Redesigning a minibinder against hypoxanthine phosphoribosyltransferase

The target is hypoxanthine phosphoribosyltransferase from Thermotogota.

Target sequence: MIEVMISKEQLNERIKQLGKEITDYYKDKTDTLHAVCVLKGSIHFFSELVQNIDLNVEYSFIQVSSYSGVSSTGRIRVKSWIDEPIEGRHVIVVEDILDTGLTLSYILDYLRRYRPADLKVVTLLKKLGRNPQVKPEFVGFEIEDKFVIGYGLDYNEKYRNLPYIGWVKGEIK

Starting binder, the first template: MSEKDKKFLEDLEELLKDYPEEFEELKKVFEKFVKERGKELDRASGRQRLHNALFKKAKELGLDVYPEPQDILFDAYFQ

The predicted pose of the binder on its target:
């Protein structure tokens, strides 16, 4: 039913490399990075990633969801939002998977209103064959367009705690 | 209070017309911030802090379902 797409070992190795890439990018620009975790799916990725960034890292956590049903304005429901000031900060937004990018584009629009020095996107997964609204600056893995779970990603609040990224062949019950 | 401040409170009162007690609690937070920390509102960081204070109070009052606190996020006052 569930097949391993990306093992725990592969995740750890790539996230270590991403941390170095982010460090190398920012070390000549700032000594402090503000990292925003998009809950709940990014919880494991964020935790591992920030430990591999060799800069001072401030943490913020947000949780958003779409409205039940389709909103004509594309509004999001905010369950938790940042409360640390980010004016003038270099900010990364850490996402688990980039699909359409619609929700992320709204998050970015709201964060830009706080006037950070810059705002970049880090995603663990990016689905091939998609043309998202948002272009991530740092990508962990480009994956086939499959239904994925694990490492924070869920199906009906299940499987978030799998230590790997799996994919589902057929239907899950 | 400035004309912008009064407009914000009018918009908030209309948003919360079915929740007058909740409106009064948010109004208290807004007025206290403007009175004690109003100079901070000249900077984006200060507007962020006021926005967050209102968002937190709205959640405490149970408004995250009805009406939604993100409508406070969209108000032109914070832009």
């Amino acid at each position: 039913m569930i097949e391993v797409m990306i093992s725990k070992e592969q995740l750890n190795e790539r996230i270590k490399q991403l941390g170095k890439e982010i460090t190398d990018y920012y070390k000549d620009k700032t000594d402090t990075l503000h990292a925003v975790c998009v809950l709940k799916g990014s919880i494991h990725f964020f935790s591992e990633l920030v430990q591999n960034i060799d800069l001072n890292v401030e943490y913020s956590f947000i949780q958003v969801s779409s409205y039940s049903g389709v909103s004509s304005t594309g509004r999001i429901r905010v369950k938790s939002w940042i409360d640390e000031p980010i004016e003038g900060r270099h900010v990364i937004v850490v996402e688990d998977i980039l699909d359409t990018g619609l929700t992320l584009s709204y998050i970015l629009d709201y964060l830009r209103r706080y006037r950070p020095a810059d705002l970049k996107v880090v995603t663990l997964l990016k689905k091939l064959g998609r043309n998202p609204q948002v272009k991530p600056e740092f990508v962990g893995f480009e994956i086939e367009d499959k239904f994925v779970i694990g490492y924070g990603l869920d199906y009906n609040e299940k499987y978030r705690n799998l230590p790997y990224i799996g994919w589902v062949k057929g239907e899950i019950k | 209070m400035s004309e912008k401040d009064k407009k914000f409170l009018e918009d908030l009162e209309e948003l919360l017309k079915d929740y007058p007690e909740e409106f009064e609690e948010l109004k208290k937070v807004f007025e206290k911030f403007v009175k004690e920390r109003g100079k901070e509102l000249d900077r984006a960081s200060g507007r962020q802090r006021l926005h967050n204070a209102l968002f937190k109070k709205a959640k405490e009052l149970g408004l995250d379902v009805y009406p939604e606190p993100q409508d406070i996020l969209f108000d032109a006052y914070f832009q």

All structures and outcomes here come from computation, and none has been measured in an experiment.

What the paired replacements Q48V and F55W produce is weaker predicted binding. In the template, binder Q48 hydrogen bonds to the backbone of target E84 and I86, while binder F55 rests against target V78, S80 and W81. Valine's side chain cannot form those bonds, and tryptophan may be too bulky, but the variant has no reliable pose and neither replacement can be blamed alone.

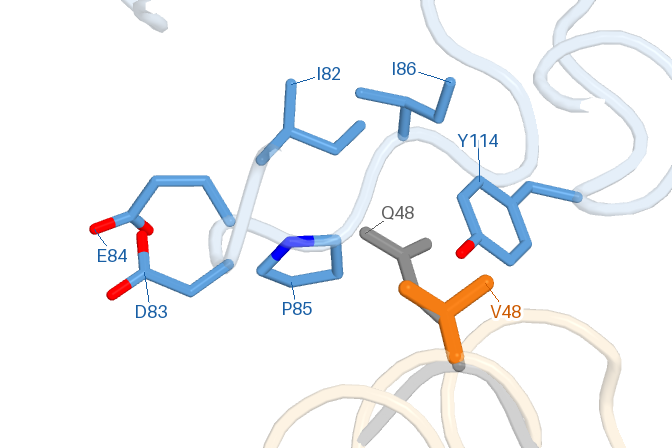
Q48V, overlaid on the template's pose, with the old side chain in gray, the new in orange, and target residues including E84, I86 and Y114 in blue. In every panel, a dashed line is a polar contact in that particular model; a bond that most other predictions lack is treated as absent in the text.

F55Y in the binder leaves modelled binding about as it is. Tyrosine keeps the aromatic ring that meets target V78 and W81, which may be why it is tolerated, although the variant's placement is uncertain. The template keeps F55.

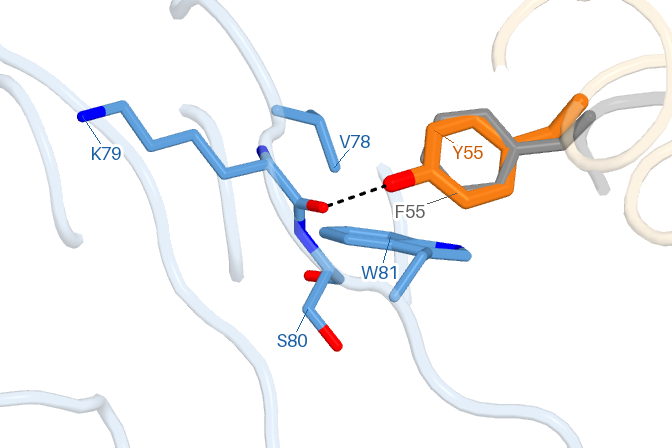
F55Y beside target V78, K79, S80 and W81.

When you put P69V into the binder, predicted affinity rises. Neither residue makes a lasting target contact. Elsewhere, binder H51 gains contact with target W81, and binder N52 loses its hydrogen bond to the backbone of target I82. Removing proline may relax the binder's fourth helix, making the benefit indirect. This variant becomes the template.

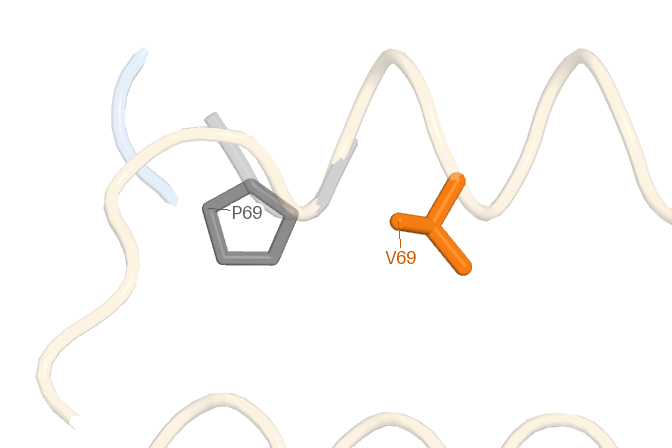
P69V, with the old binder overlaid on the new pose and no target residue close enough to draw.

Q48E, in the third helix, produces tighter predicted binding. Glutamate keeps the hydrogen bond to the backbone of target I86 and the contact with Y114, gives up E84 and P85, and meets I82. Farther away, binder D64 and P67 both reach target Y67, so the gain may reflect a wider adjustment more than the new charge. E48 is carried forward.

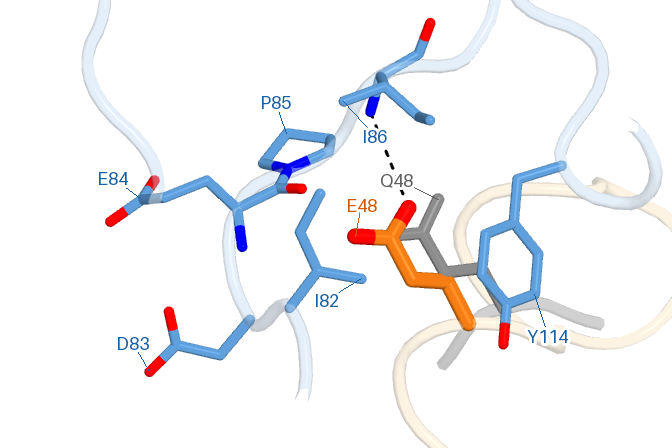
Q48E beside target I82 through I86 and Y114.

F74Y greatly weakens computed binding. Binder F74, in the fourth helix, nestles among target I76, V78, W81 and Y110. An added hydroxyl may be hard to bury in that hydrophobic patch, but the variant yields no dependable pose to check this against. The template stands.

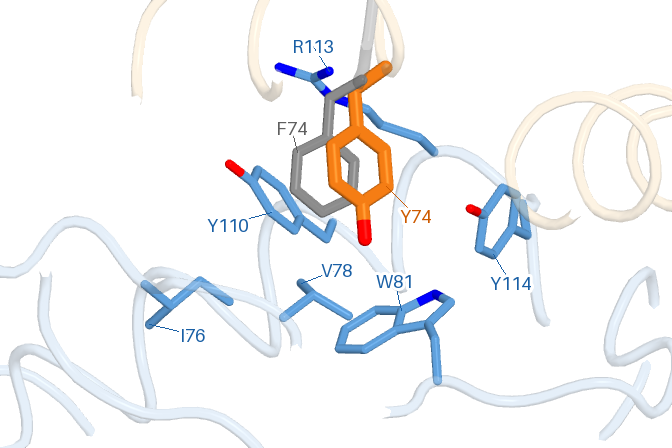
F74Y among target I76, V78, W81, Y110, R113 and Y114.

When you put D75N into the same helix, expected affinity falls. A salt bridge to target R113 becomes a hydrogen bond, suggesting that the negative charge helps here. New hydrogen bonds from binder N52 and Q70 come with lost contacts at binder F55, D64 and F74. The template keeps D75.

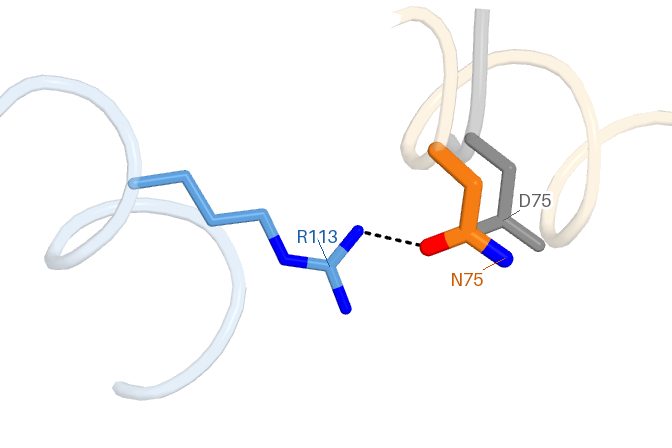
D75N beside target R113.

What Y66F and F74Y produce together is tighter modelled binding. The pose shifts: binder Y66 only grazes target Y67, whereas F66 settles against target V78 and W81. Binder Y74 lies against target R113, out of the patch that F74 occupies in the template.

Since F74Y alone does much worse on this same template, Y66F is what turns the result around, though it is never tried by itself. Plausibly, losing its hydroxyl lets position 66 take over the hydrophobic patch, leaving Y74 in more polar surroundings. Both replacements enter the template, in which binder N52 also regains its bond to target I82.

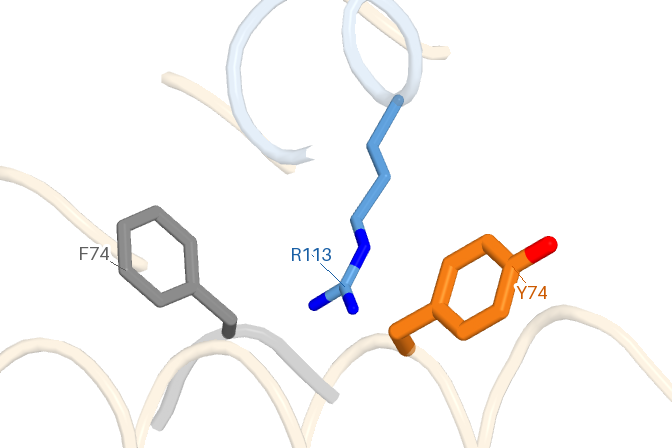
F74Y beside target R113, with the old binder overlaid on the new pose.

N52D in the binder sharply weakens predicted binding. The amide of N52, in the third helix, can donate a hydrogen bond to the backbone of target I82. Aspartate cannot, and it would bring negative charge near target D83. Either could explain why the variant finds no reliable pose. N52 stays.

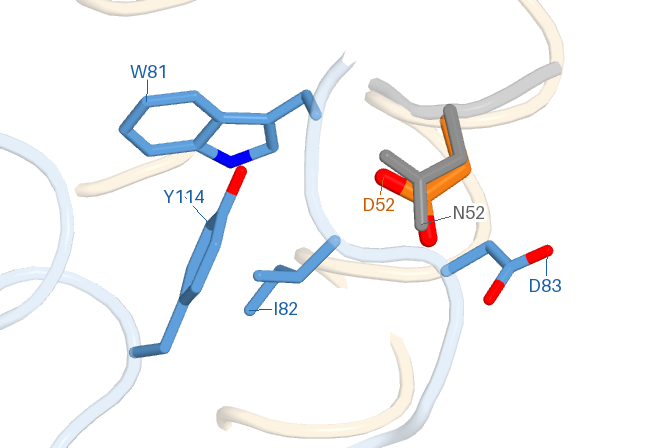
N52D, overlaid on the template's pose, near target W81, I82, D83 and Y114.

When you put in R49D and D71E together, computed affinity falls steeply. Binder R49 only brushes target P85, but binder D71 forms salt bridges with target R75 and R113 and a hydrogen bond with Y110. A longer side chain could upset that network, or D49 could be repelled by the target's acidic loop. With no trustworthy pose and neither replacement tried alone, the cause stays open. Both are dropped.

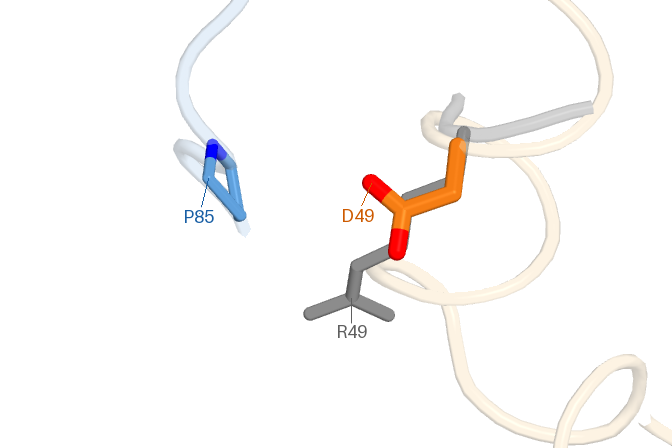
R49D, overlaid on the template's pose, near target P85.

H51D produces much weaker predicted binding. Both histidine and aspartate hydrogen bond to target Y114, so the local contacts do not explain the loss. Elsewhere, binder F55 loses target W81 and binder F66 loses target V78, hinting that an acid at this point in the third helix disturbs the hydrophobic packing. H51 stays.

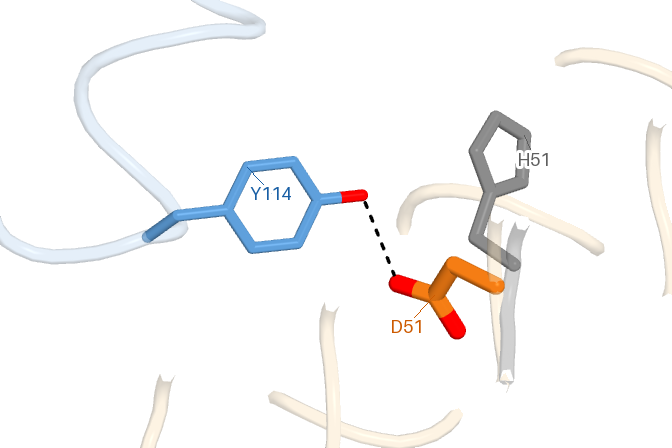
H51D beside target Y114.

R43N, in a binder loop, weakens modelled binding. Arginine lies along target E87 and forms a salt bridge with it, while the shorter, neutral asparagine hardly reaches it. Both length and positive charge probably matter, and the template keeps R43.

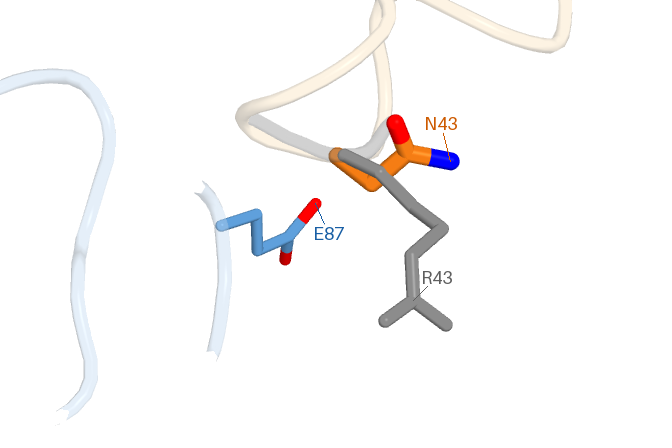
R43N beside target E87.

With F66I in the binder, expected affinity drops a long way. Binder F66 covers target V78 and W81, and the isoleucine variant cannot be placed with confidence. Hydrophobicity alone seems insufficient here, perhaps because a branched side chain lacks the reach and flat face of a ring. F66 stays.

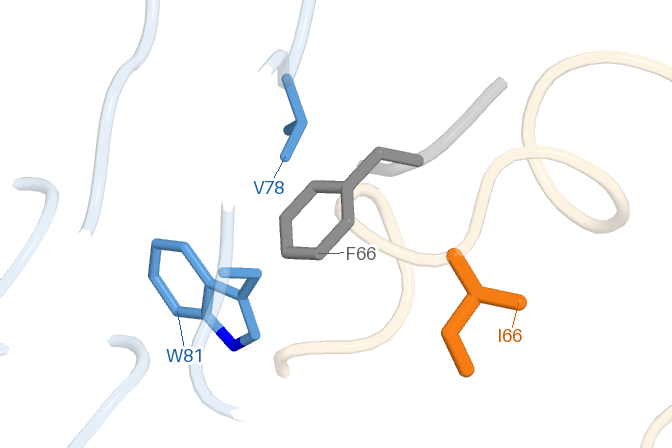
F66I beside target V78 and W81.

What E48Q produces is tighter predicted binding. Restoring glutamine restores the hydrogen bond to the backbone of target E84 while keeping I86 and Y114, although binder D71 loses its salt bridge to target R75. An amide can both donate and accept hydrogen bonds, which should suit exposed backbone. Because glutamate is favored before Y66F and F74Y shift the pose, the preference here appears to depend on context. This variant becomes the template.

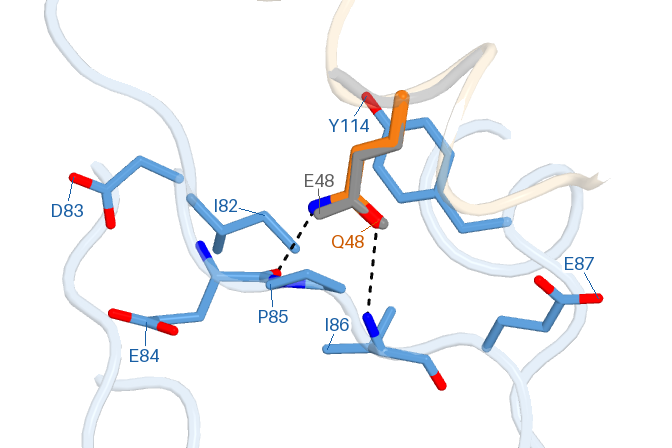
E48Q beside target I82 through E87 and Y114.

V65I leaves computed binding essentially as it is. Neither side chain at this loop position touches the target consistently, and the return of the salt bridge between binder D71 and target R75 brings no clear gain. V65 stays.

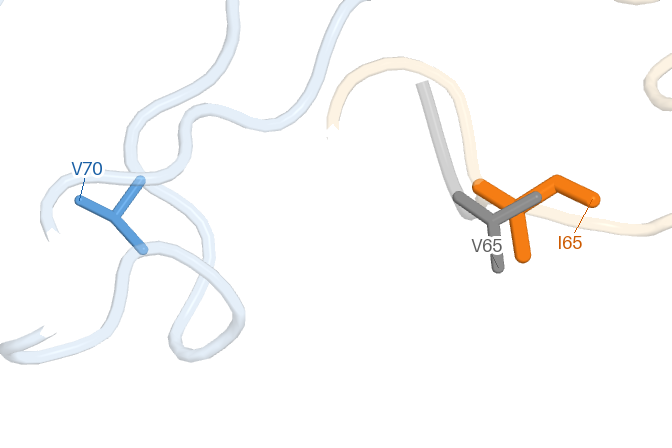
V65I near target V70.

When you put Y19K into the binder, predicted affinity roughly holds. This loop position lies away from the target, which probably explains why so different a side chain matters so little. The template keeps Y19.

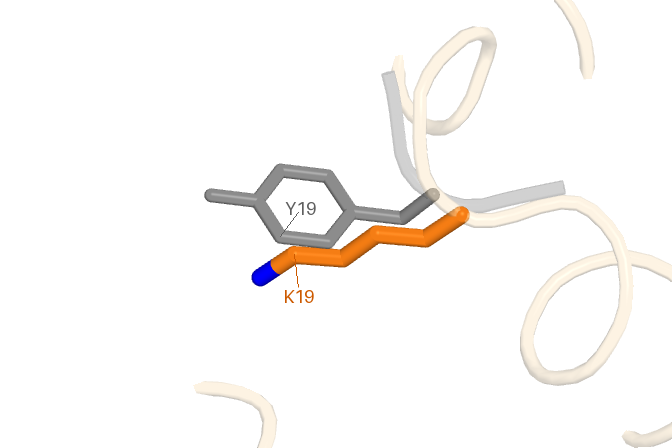
Y19K, with no target residue close enough to draw.

Q70D, in the fourth helix, produces weaker modelled binding. Contact with target Y110 survives, and the hydrogen bond to target R113 becomes a salt bridge, which looks attractive in isolation. However, binder D64 loses its packing and salt bridge with target R77, a cost that may outweigh the local gain. Q70 stays.

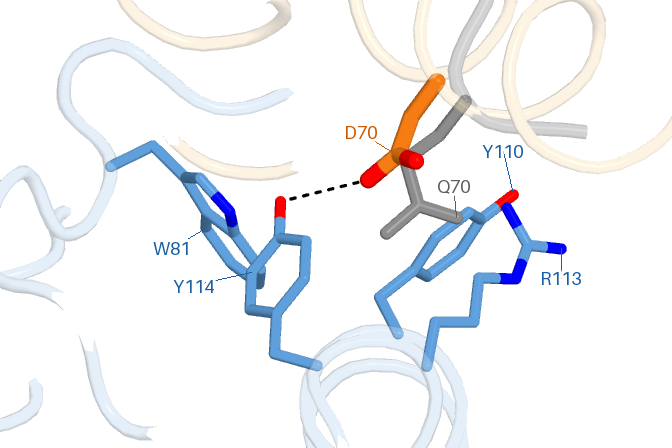
Q70D among target W81, Y110, R113 and Y114.

The best design carries Y66F, P69V and F74Y, with position 48 back at glutamine. Its interface is confidently modelled, and its predicted binding is far better than that of the starting binder.

Best design: MSEKDKKFLEDLEELLKDYPEEFEELKKVFEKFVKERGKELDRASGRQRLHNALFKKAKELGLDVFPEVQDILYDAYFQ

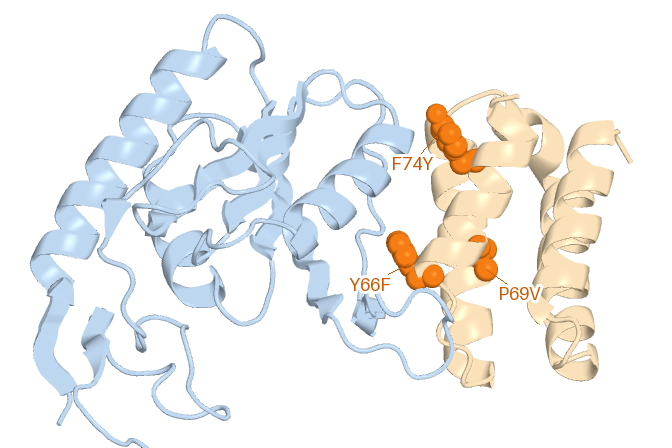
The whole final complex, with the target in pale blue, the binder in pale orange, and the side chains from Y66F, P69V and F74Y as orange spheres.

Against this target, the predictions favor aromatic rings over target V78 and W81, supplied by binder F55 and F66. Tyrosine is tolerated at 55, but isoleucine is a poor substitute at 66. Tyrosine at 74, lying against target R113, is favored only alongside F66. Valine is preferred to proline at 69, despite making no steady contact.

Along the target's loop from I82 to E87, the predictions favor amides at binder 48 and 52 that bond to the backbone, with binder R43 pairing with target E87. Elsewhere, binder D64 and D71 offer acids to target R77 and R113, and binder H51, Q70 and D75 are worth keeping. The main thing to avoid is new aspartate at binder 51, 52 or 70, which lowers predicted affinity even where it gains a salt bridge.